Q: The target is a DUF3717 domain-containing protein from Burkholderiales: MDITLSELEEAINYWRSLRPSRGEERALSPEVDALATVYAMMIFKQEKTIPMEQIDHTSQQLLESWRNKGN

The starting binder is this nanobody: QVQLVESGGGLVQAGGSLRLSCAASRRLDDNVVMAWFRQAPGKEREFVAKIKWSGGSTTYGDSVKGRFTISRDNAEYLVYLQMDSLKPEDTAVYYCAAVALTFSPGKIVPSDYWGQGTQVTVSS

A model of the two together, with the target as the first chain:
Amino acid sequence: MDITLSELEEAINYWRSLRPSRGEERALSPEVDALATVYAMMIFKQEKTIPMEQIDHTSQQLLESWRNKGN
Amino acid sequence: QVQLVESGGGLVQAGGSLRLSCAASRRLDDNVVMAWFRQAPGKEREFVAKIKWSGGSTTYGDSVKGRFTISRDNAEYLVYLQMDSLKPEDTAVYYCAAVALTFSPGKIVPSDYWGQGTQVTVSS
Repeated sequence: MDITLSELEEAINYWRSLRPSRGEERALSPEVDALATVYAMMIFKQEKTIPMEQIDHTSQQLLESWRNKGN
Repeated sequence: QVQLVESGGGLVQAGGSLRLSCAASRRLDDNVVMAWFRQAPGKEREFVAKIKWSGGSTTYGDSVKGRFTISRDNAEYLVYLQMDSLKPEDTAVYYCAAVALTFSPGKIVPSDYWGQGTQVTVSS
């Protein structure tokens, strides 16, 4: 199963709303930070999709939660 | 604009070591991922290593695990690639790269930056 850049952006925005950045530094939450790292790697490699199997376990769980948010 | 400049490339015998450096022209935000890529003649560009600027977590390509180490010096805006146990197959142009993400309401804007590359040649 592949995740697109657009889907990843939606998931990042979802987690940003639940775990907003805080403090003067506006540090990213651990959830947003994990997904943002995946997004950055897709930009480096110029990939429009990435297989879920190639994504770290933490980010896989965050994407599964985002995908199941309406259930 | 951010400019990335690689240095430390050269000729080395198999089994040897080199240390590459990458200097950024200005301070980078905490939301930056830095990486090394390489490209040998006639091959596609290959991921070598990445480091997340904040927190310092690292990831390596399978072909270099256990031999290469990526690290950073925050005070000098420098990223290093220590290359040990070099093989002729490591011969390539090595590129330093960075991705920064800008977050605004409902929008994520990536910016990527690439150096000009530094040649590494490993003789047998």

Where do they meet?

A: On a mostly helical face of the target. Binder CDR3 covers the target's hydrophobic I12, A36, Y39, A40 and I43 and reaches R16 and L28, while CDR1 and framework residues help enclose target F44. Binder K52 forms a salt bridge with target D33. Numbering is sequential along each chain, not an antibody scheme. Every structure and outcome here is computed, not measured.

Q: The first step is L to N at position 101, where the leucine rests on target A36 and Y39. Any binding benefit?

A: None; it's a large predicted liability, and no reliable pose emerges. A polar amide probably suits this greasy patch poorly.

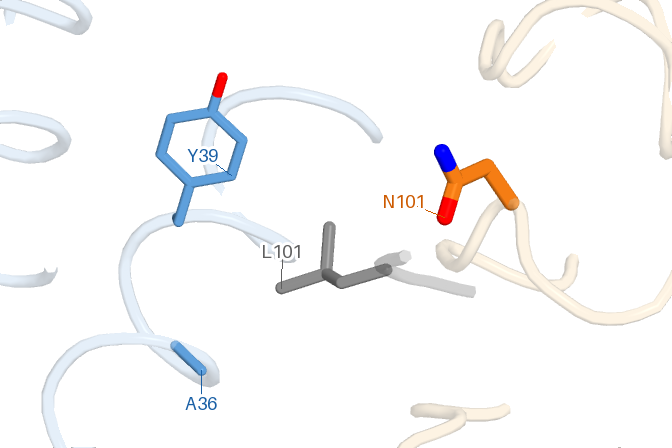
L to N at position 101, overlaid on the earlier pose by target A36 and Y39, with the old side chain gray, the new orange and target residues blue. Here and below, any dashes link polar atoms that lie close in one sampled model; the text follows the consensus of the predictions, so the two can differ.

Q: Take V to F at position 33 and F to R at 103. The valine touches target A40 and F44, the phenylalanine R16 and L28. Does the pair strengthen or weaken the complex?

A: It weakens it greatly in the model, and the pose shifts. Binder F33 keeps the valine's partners, but R103 lands near target R16, so charge repulsion may contribute.

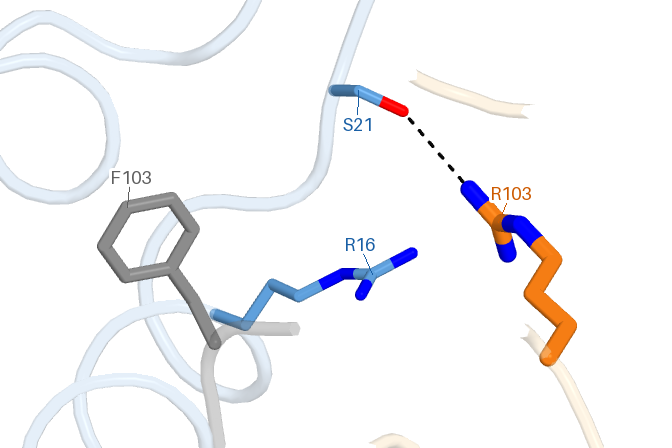
F to R at position 103 near target R16 and S21, with the old binder overlaid on the new pose.

Q: Suppose we introduce V to R at position 33, F to V at 103 and S to T at 104. The serine's backbone hydrogen-bonds to target R16. What happens to binding?

A: It would probably weaken. Binder R33 gains a salt bridge to target D33 and a hydrogen bond to T37, and T104 keeps the backbone bond. But V103 misses target L28, and that loss may outweigh the polar gains.

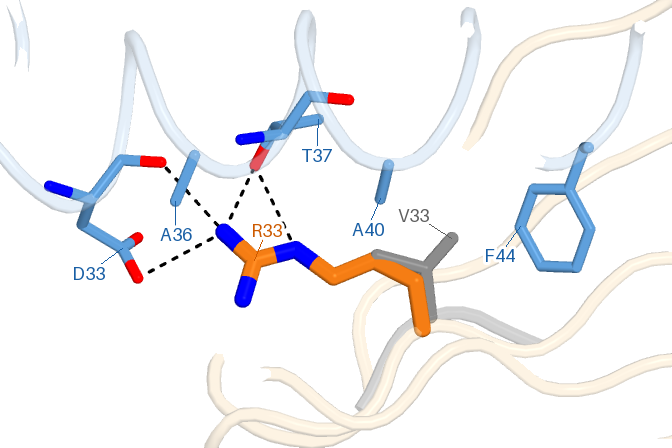
V to R at position 33 among target D33, A36, T37, A40 and F44.

Q: Consider N to M at position 31, A to V at 98 and V to W at 99. These respectively touch target L28, graze F44, and nestle against A40, I43 and F44. An upgrade?

A: No, a steep predicted downgrade, without a dependable pose. Tryptophan may overfill the valine's space, though it isn't tested alone.

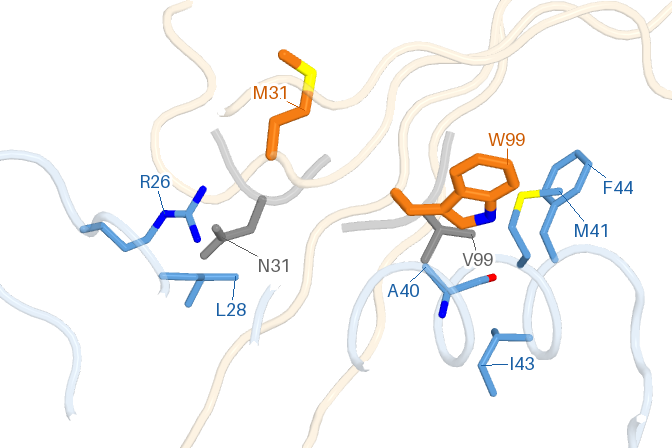
V to W at position 99 and N to M at 31, with target L28, A40, I43 and F44.

Q: What about L to E at position 101, F to R at 103 and G to P at 106? The first two cover target A36, Y39, R16 and L28; the glycine skims E9, N13 and R16. Weaker or stronger?

A: Much weaker, most likely, with no trustworthy pose. Charges replace hydrophobic contacts, and proline restricts the loop; either could be responsible.

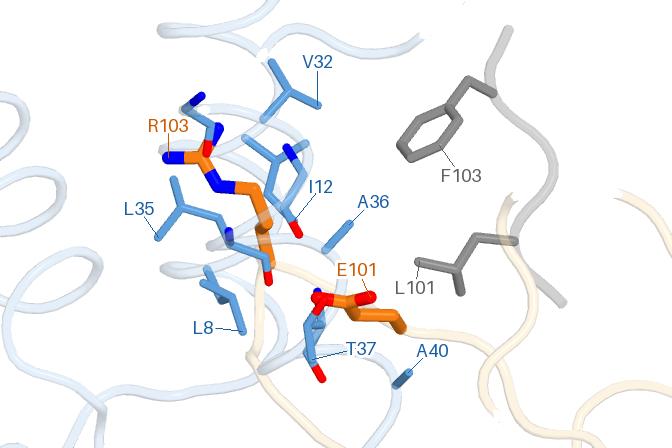
F to R at position 103 and L to E at 101, overlaid on the earlier pose near target I12, V32 and A36.

Q: Any benefit from G to L at position 106 with D to Y at 112, where the aspartate lies against target I43?

A: None; the prediction is far worse and the pose uncertain. The loop may need glycine's smallness or flexibility, but tyrosine could also be to blame.

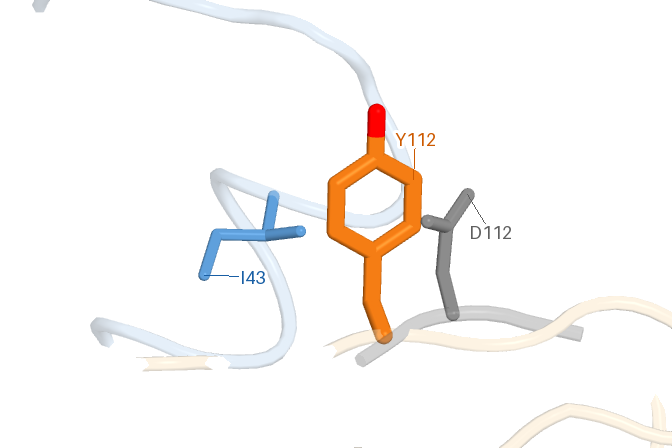
D to Y at position 112 beside target I43.

Q: Does L to I at position 101, over target A36 and Y39, strengthen or weaken the complex?

A: It strengthens the modelled complex, and this becomes the working design. Isoleucine keeps those partners. Binder F103 adds target V32, and binder I108 adds N13 while losing its backbone bond to E9. Branching nearer the backbone may seat the loop better while preserving the hydrophobic character asparagine lacks.

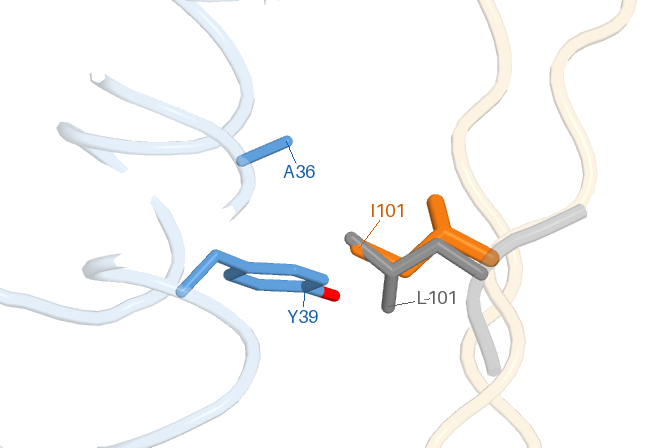
L to I at position 101 against target A36 and Y39.

Q: Suppose we add S to R at position 54, which has no steady contact, and D to L at 112, beside target I43. What then?

A: Binding would likely improve, so both carry forward. Binder R54 lies along target E25 and A27, forming a salt bridge with E25. Binder L112 covers target I43 and F44, though framework W114 leaves F44. Charge pairing and hydrophobic cover are both plausible causes; neither is isolated.

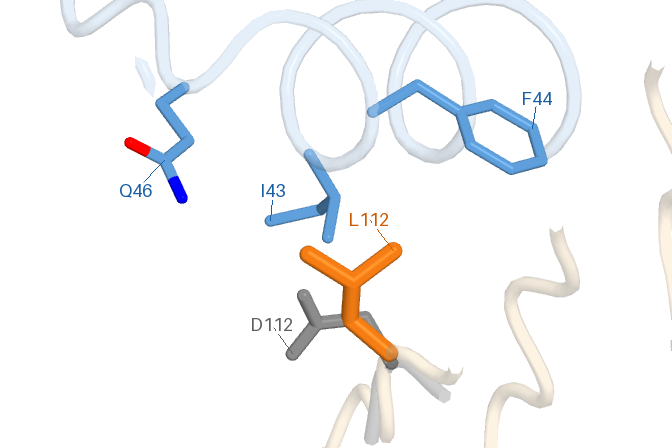
D to L at position 112 near target I43, F44 and Q46.

Q: Try F to H at position 103, I to L at 108 and P to L at 110. The old residues meet target R16, L28 and V32; E9, I12, N13 and Y39; and Y39 and I43, respectively. An upgrade?

A: No, a major predicted downgrade. The pose moves: binder H103 only brushes target R16, L108 loses Y39, and L110 loses I43. The loop seems to come unseated from the hydrophobic face.

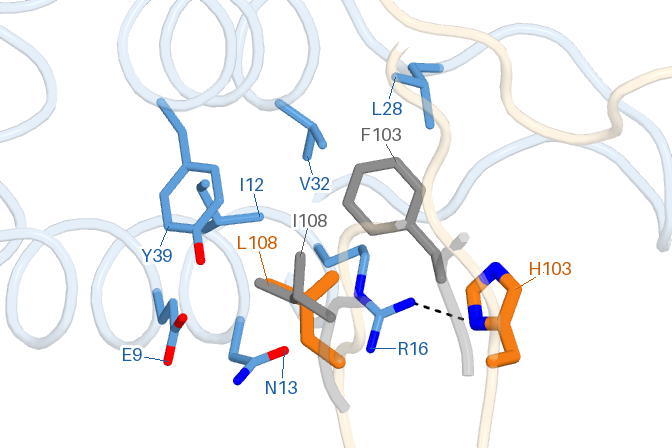
I to L at position 108 and F to H at 103, with target I12, R16, L28 and Y39.

Q: Next are S to G at position 104, K to T at 107 and I to V at 108. The serine's backbone binds target R16, the lysine grazes N13 and R16, and the isoleucine spans E9, I12, N13 and Y39. Weaker or stronger?

A: Probably neither, so the working design stays. Binder G104 and T107 both bond to target R16 through the backbone, which needs no particular side chain. V108 gives up only N13.

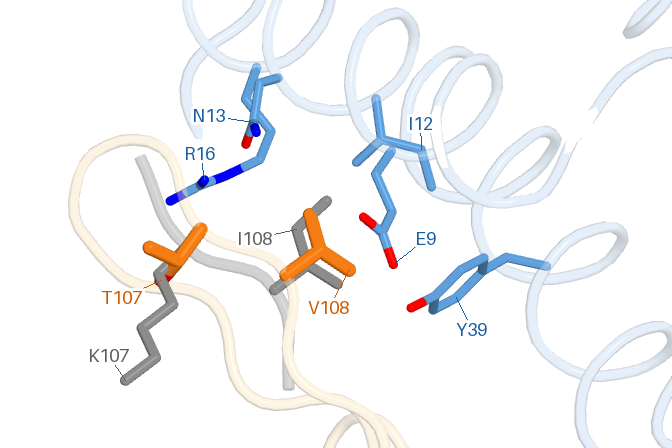
I to V at position 108 and K to T at 107, with target E9, I12, N13, R16 and Y39.

Q: Any benefit from A to L at position 97, which touches target F44?

A: None; it's a predicted liability. Leucine still meets F44, and binder F37 gains target K45, but binder R54 loses its salt bridge to E25. The extra bulk may nudge the whole binder.

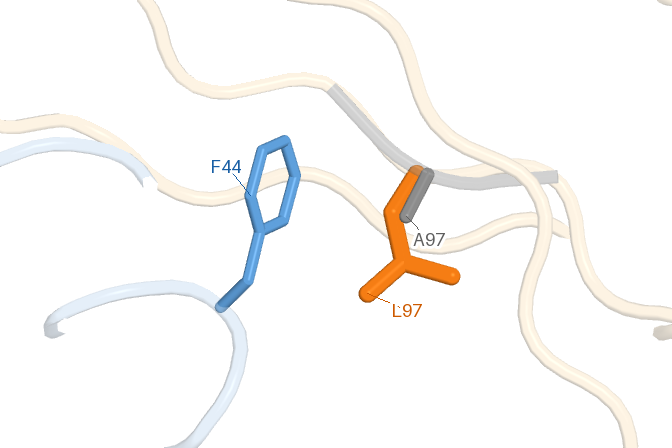
A to L at position 97 beside target F44.

Q: Does D to T at position 30, which has no lasting target contact, strengthen or weaken the complex?

A: Neither, by prediction. Threonine only skims target E25, probably too peripheral to matter.

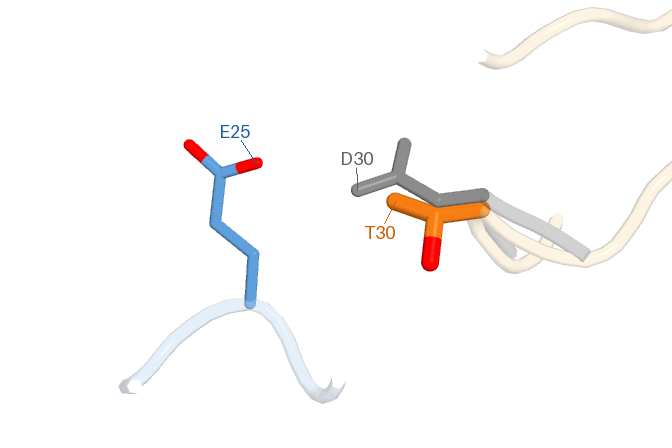
D to T at position 30 near target E25.

Q: Suppose K to T at position 107 comes alone, replacing the lysine that grazes target N13 and R16?

A: Probably little change in binding. Threonine makes the same glancing contacts, suggesting this side chain contributes little.

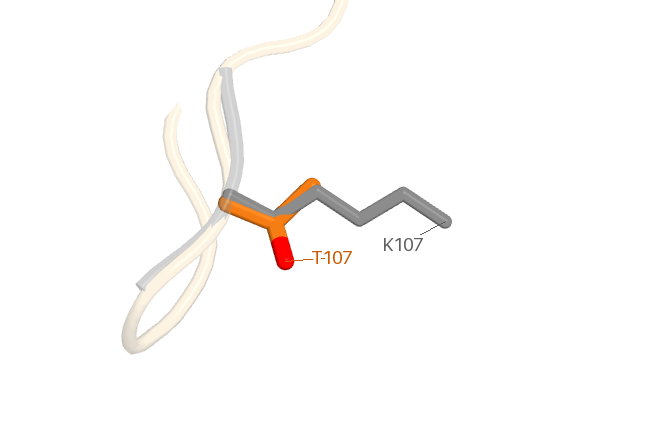
K to T at position 107, with no target residue close enough to draw.

Q: Take S to D at position 104, I to V at 108 and L to M at 112. The old residues engage target R16; E9, I12, N13 and Y39; and I43 and F44. An upgrade?

A: No, a predicted downgrade. Binder D104 keeps the backbone bond but forms no salt bridge with target R16. V108 loses target E9 and N13, while M112 keeps the leucine's partners. The contacts don't single out a cause.

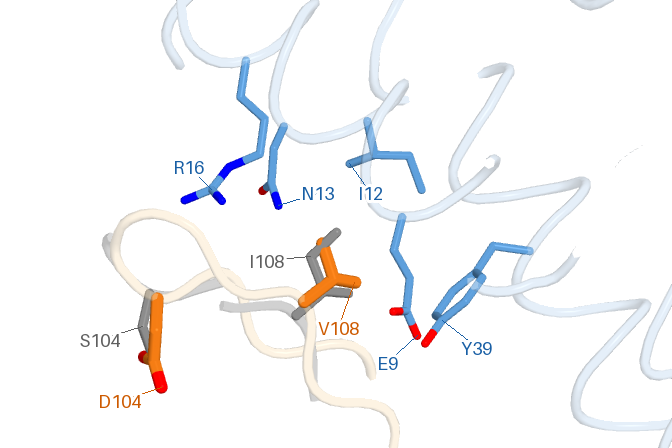
I to V at position 108 and S to D at 104, with target I12, R16 and Y39.

Q: And I to V at position 108 alone, from that same spot: weaker or stronger?

A: Probably about equal. Valine holds target I12 and Y39, and binder F103 now reaches I12, perhaps compensating for the lost E9 and N13. The previous decline therefore more likely involves 104 or 112.

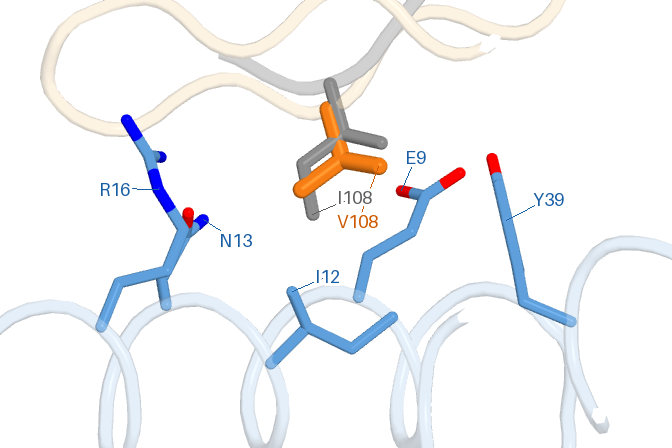
I to V at position 108 by target E9, I12, N13, R16 and Y39.

Q: Any benefit from V to I at position 33, F to Y at 103 and K to T at 107? The old residues touch target A40 and F44; R16, L28 and V32; and, faintly, N13 and R16.

A: Yes, a predicted benefit, and all three join the working design. Binder I33 meets target T37 and F44, and Y103 keeps R16 and L28. Binder N31 now hydrogen-bonds to target R26's backbone, and binder K52 to target T37. Since threonine at 107 is neutral alone, the gain probably comes from a better fit at 33, 103 or both.

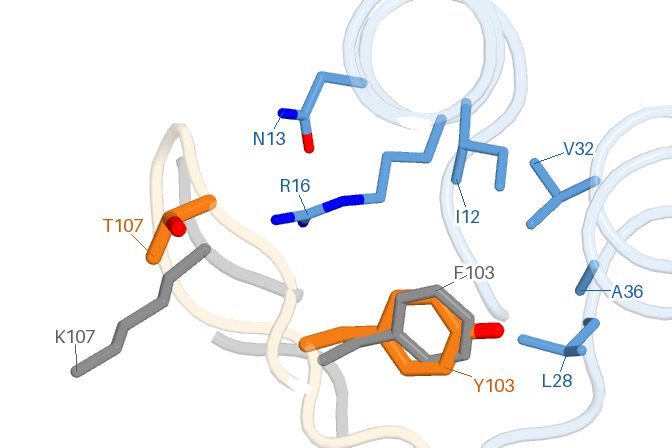
F to Y at position 103 and K to T at 107, near target N13, R16, L28 and V32.

Q: Does I to Y at position 33, against target T37 and F44, strengthen or weaken the complex?

A: Neither in the model, so isoleucine stays. Tyrosine hydrogen-bonds to T37 and adds A40, but binder K52 loses its T37 bond and binder N31 lets go of target R26 and L28. The changes apparently cancel.

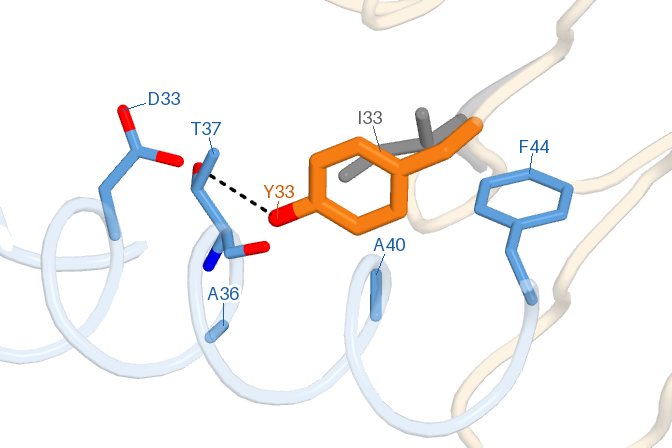
I to Y at position 33 among target D33, A36, T37, A40 and F44.

Q: Suppose we introduce I to V at position 108, now over target E9, I12 and Y39, and V to S at 109, which has no steady contact?

A: Binding would probably hardly change. Valine keeps those partners and serine stays off the target, leaving the interface much the same.

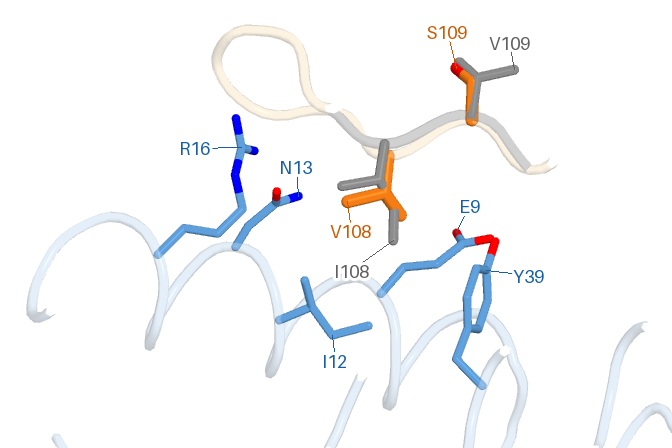
I to V at position 108 and V to S at 109, with target E9, I12 and Y39.

Q: Would I to D at position 33 and Y to L at 103 be an upgrade? The isoleucine touches target T37 and F44, the tyrosine R16 and L28.

A: No, a predicted downgrade. Binder D33 puts charge against target A40 and F44, which is probably costly, and L103 keeps its partners with a smaller surface. Hydrogen bonds from binder N31 to target R26 and binder G106 to target N13 disappear.

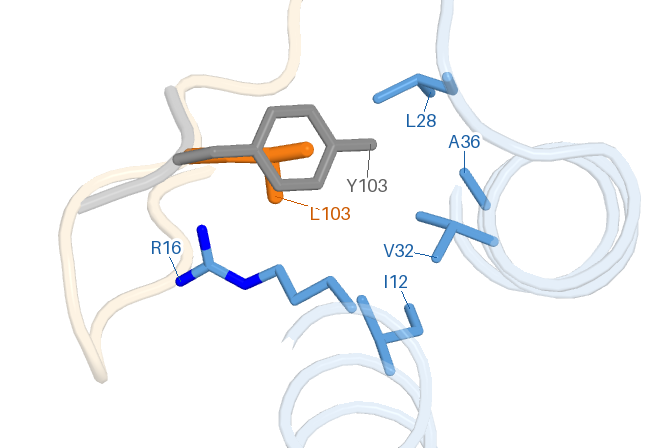
Y to L at position 103 near target I12, R16, L28, V32 and A36.

Q: Which design is best overall?

A: The one carrying I33, R54, I101, Y103, T107 and L112, predicted to bind far better than the start, with a confident interface: QVQLVESGGGLVQAGGSLRLSCAASRRLDDNVIMAWFRQAPGKEREFVAKIKWRGGSTTYGDSVKGRFTISRDNAEYLVYLQMDSLKPEDTAVYYCAAVAITYSPGTIVPSLYWGQGTQVTVSS

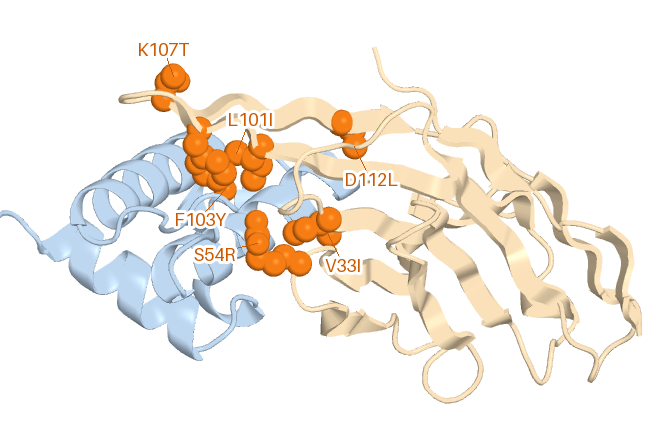
The final complex, with the target pale blue, the binder pale orange and changed side chains as orange spheres.

Q: What does this target want from a binder?

A: The predictions favor closely fitted hydrophobic cover: binder I101 on target A36 and Y39, V99 and L112 around I43 and F44, and small A97 against F44. Position 108 accepts isoleucine or valine over target I12 and Y39, and position 33 isoleucine or tyrosine by T37 and F44. An aromatic at 103 appears to suit target R16 and L28. At the rim, the best design pairs binder K52 and R54 with target D33 and E25, while positions 30, 107 and 109 seem tolerant.

The predictions disfavor a polar residue at 101 and extra bulk at 97. On evidence from combined mutations only, they also argue against charge at 33 or 103, tryptophan at 99, and replacing G106 or P110.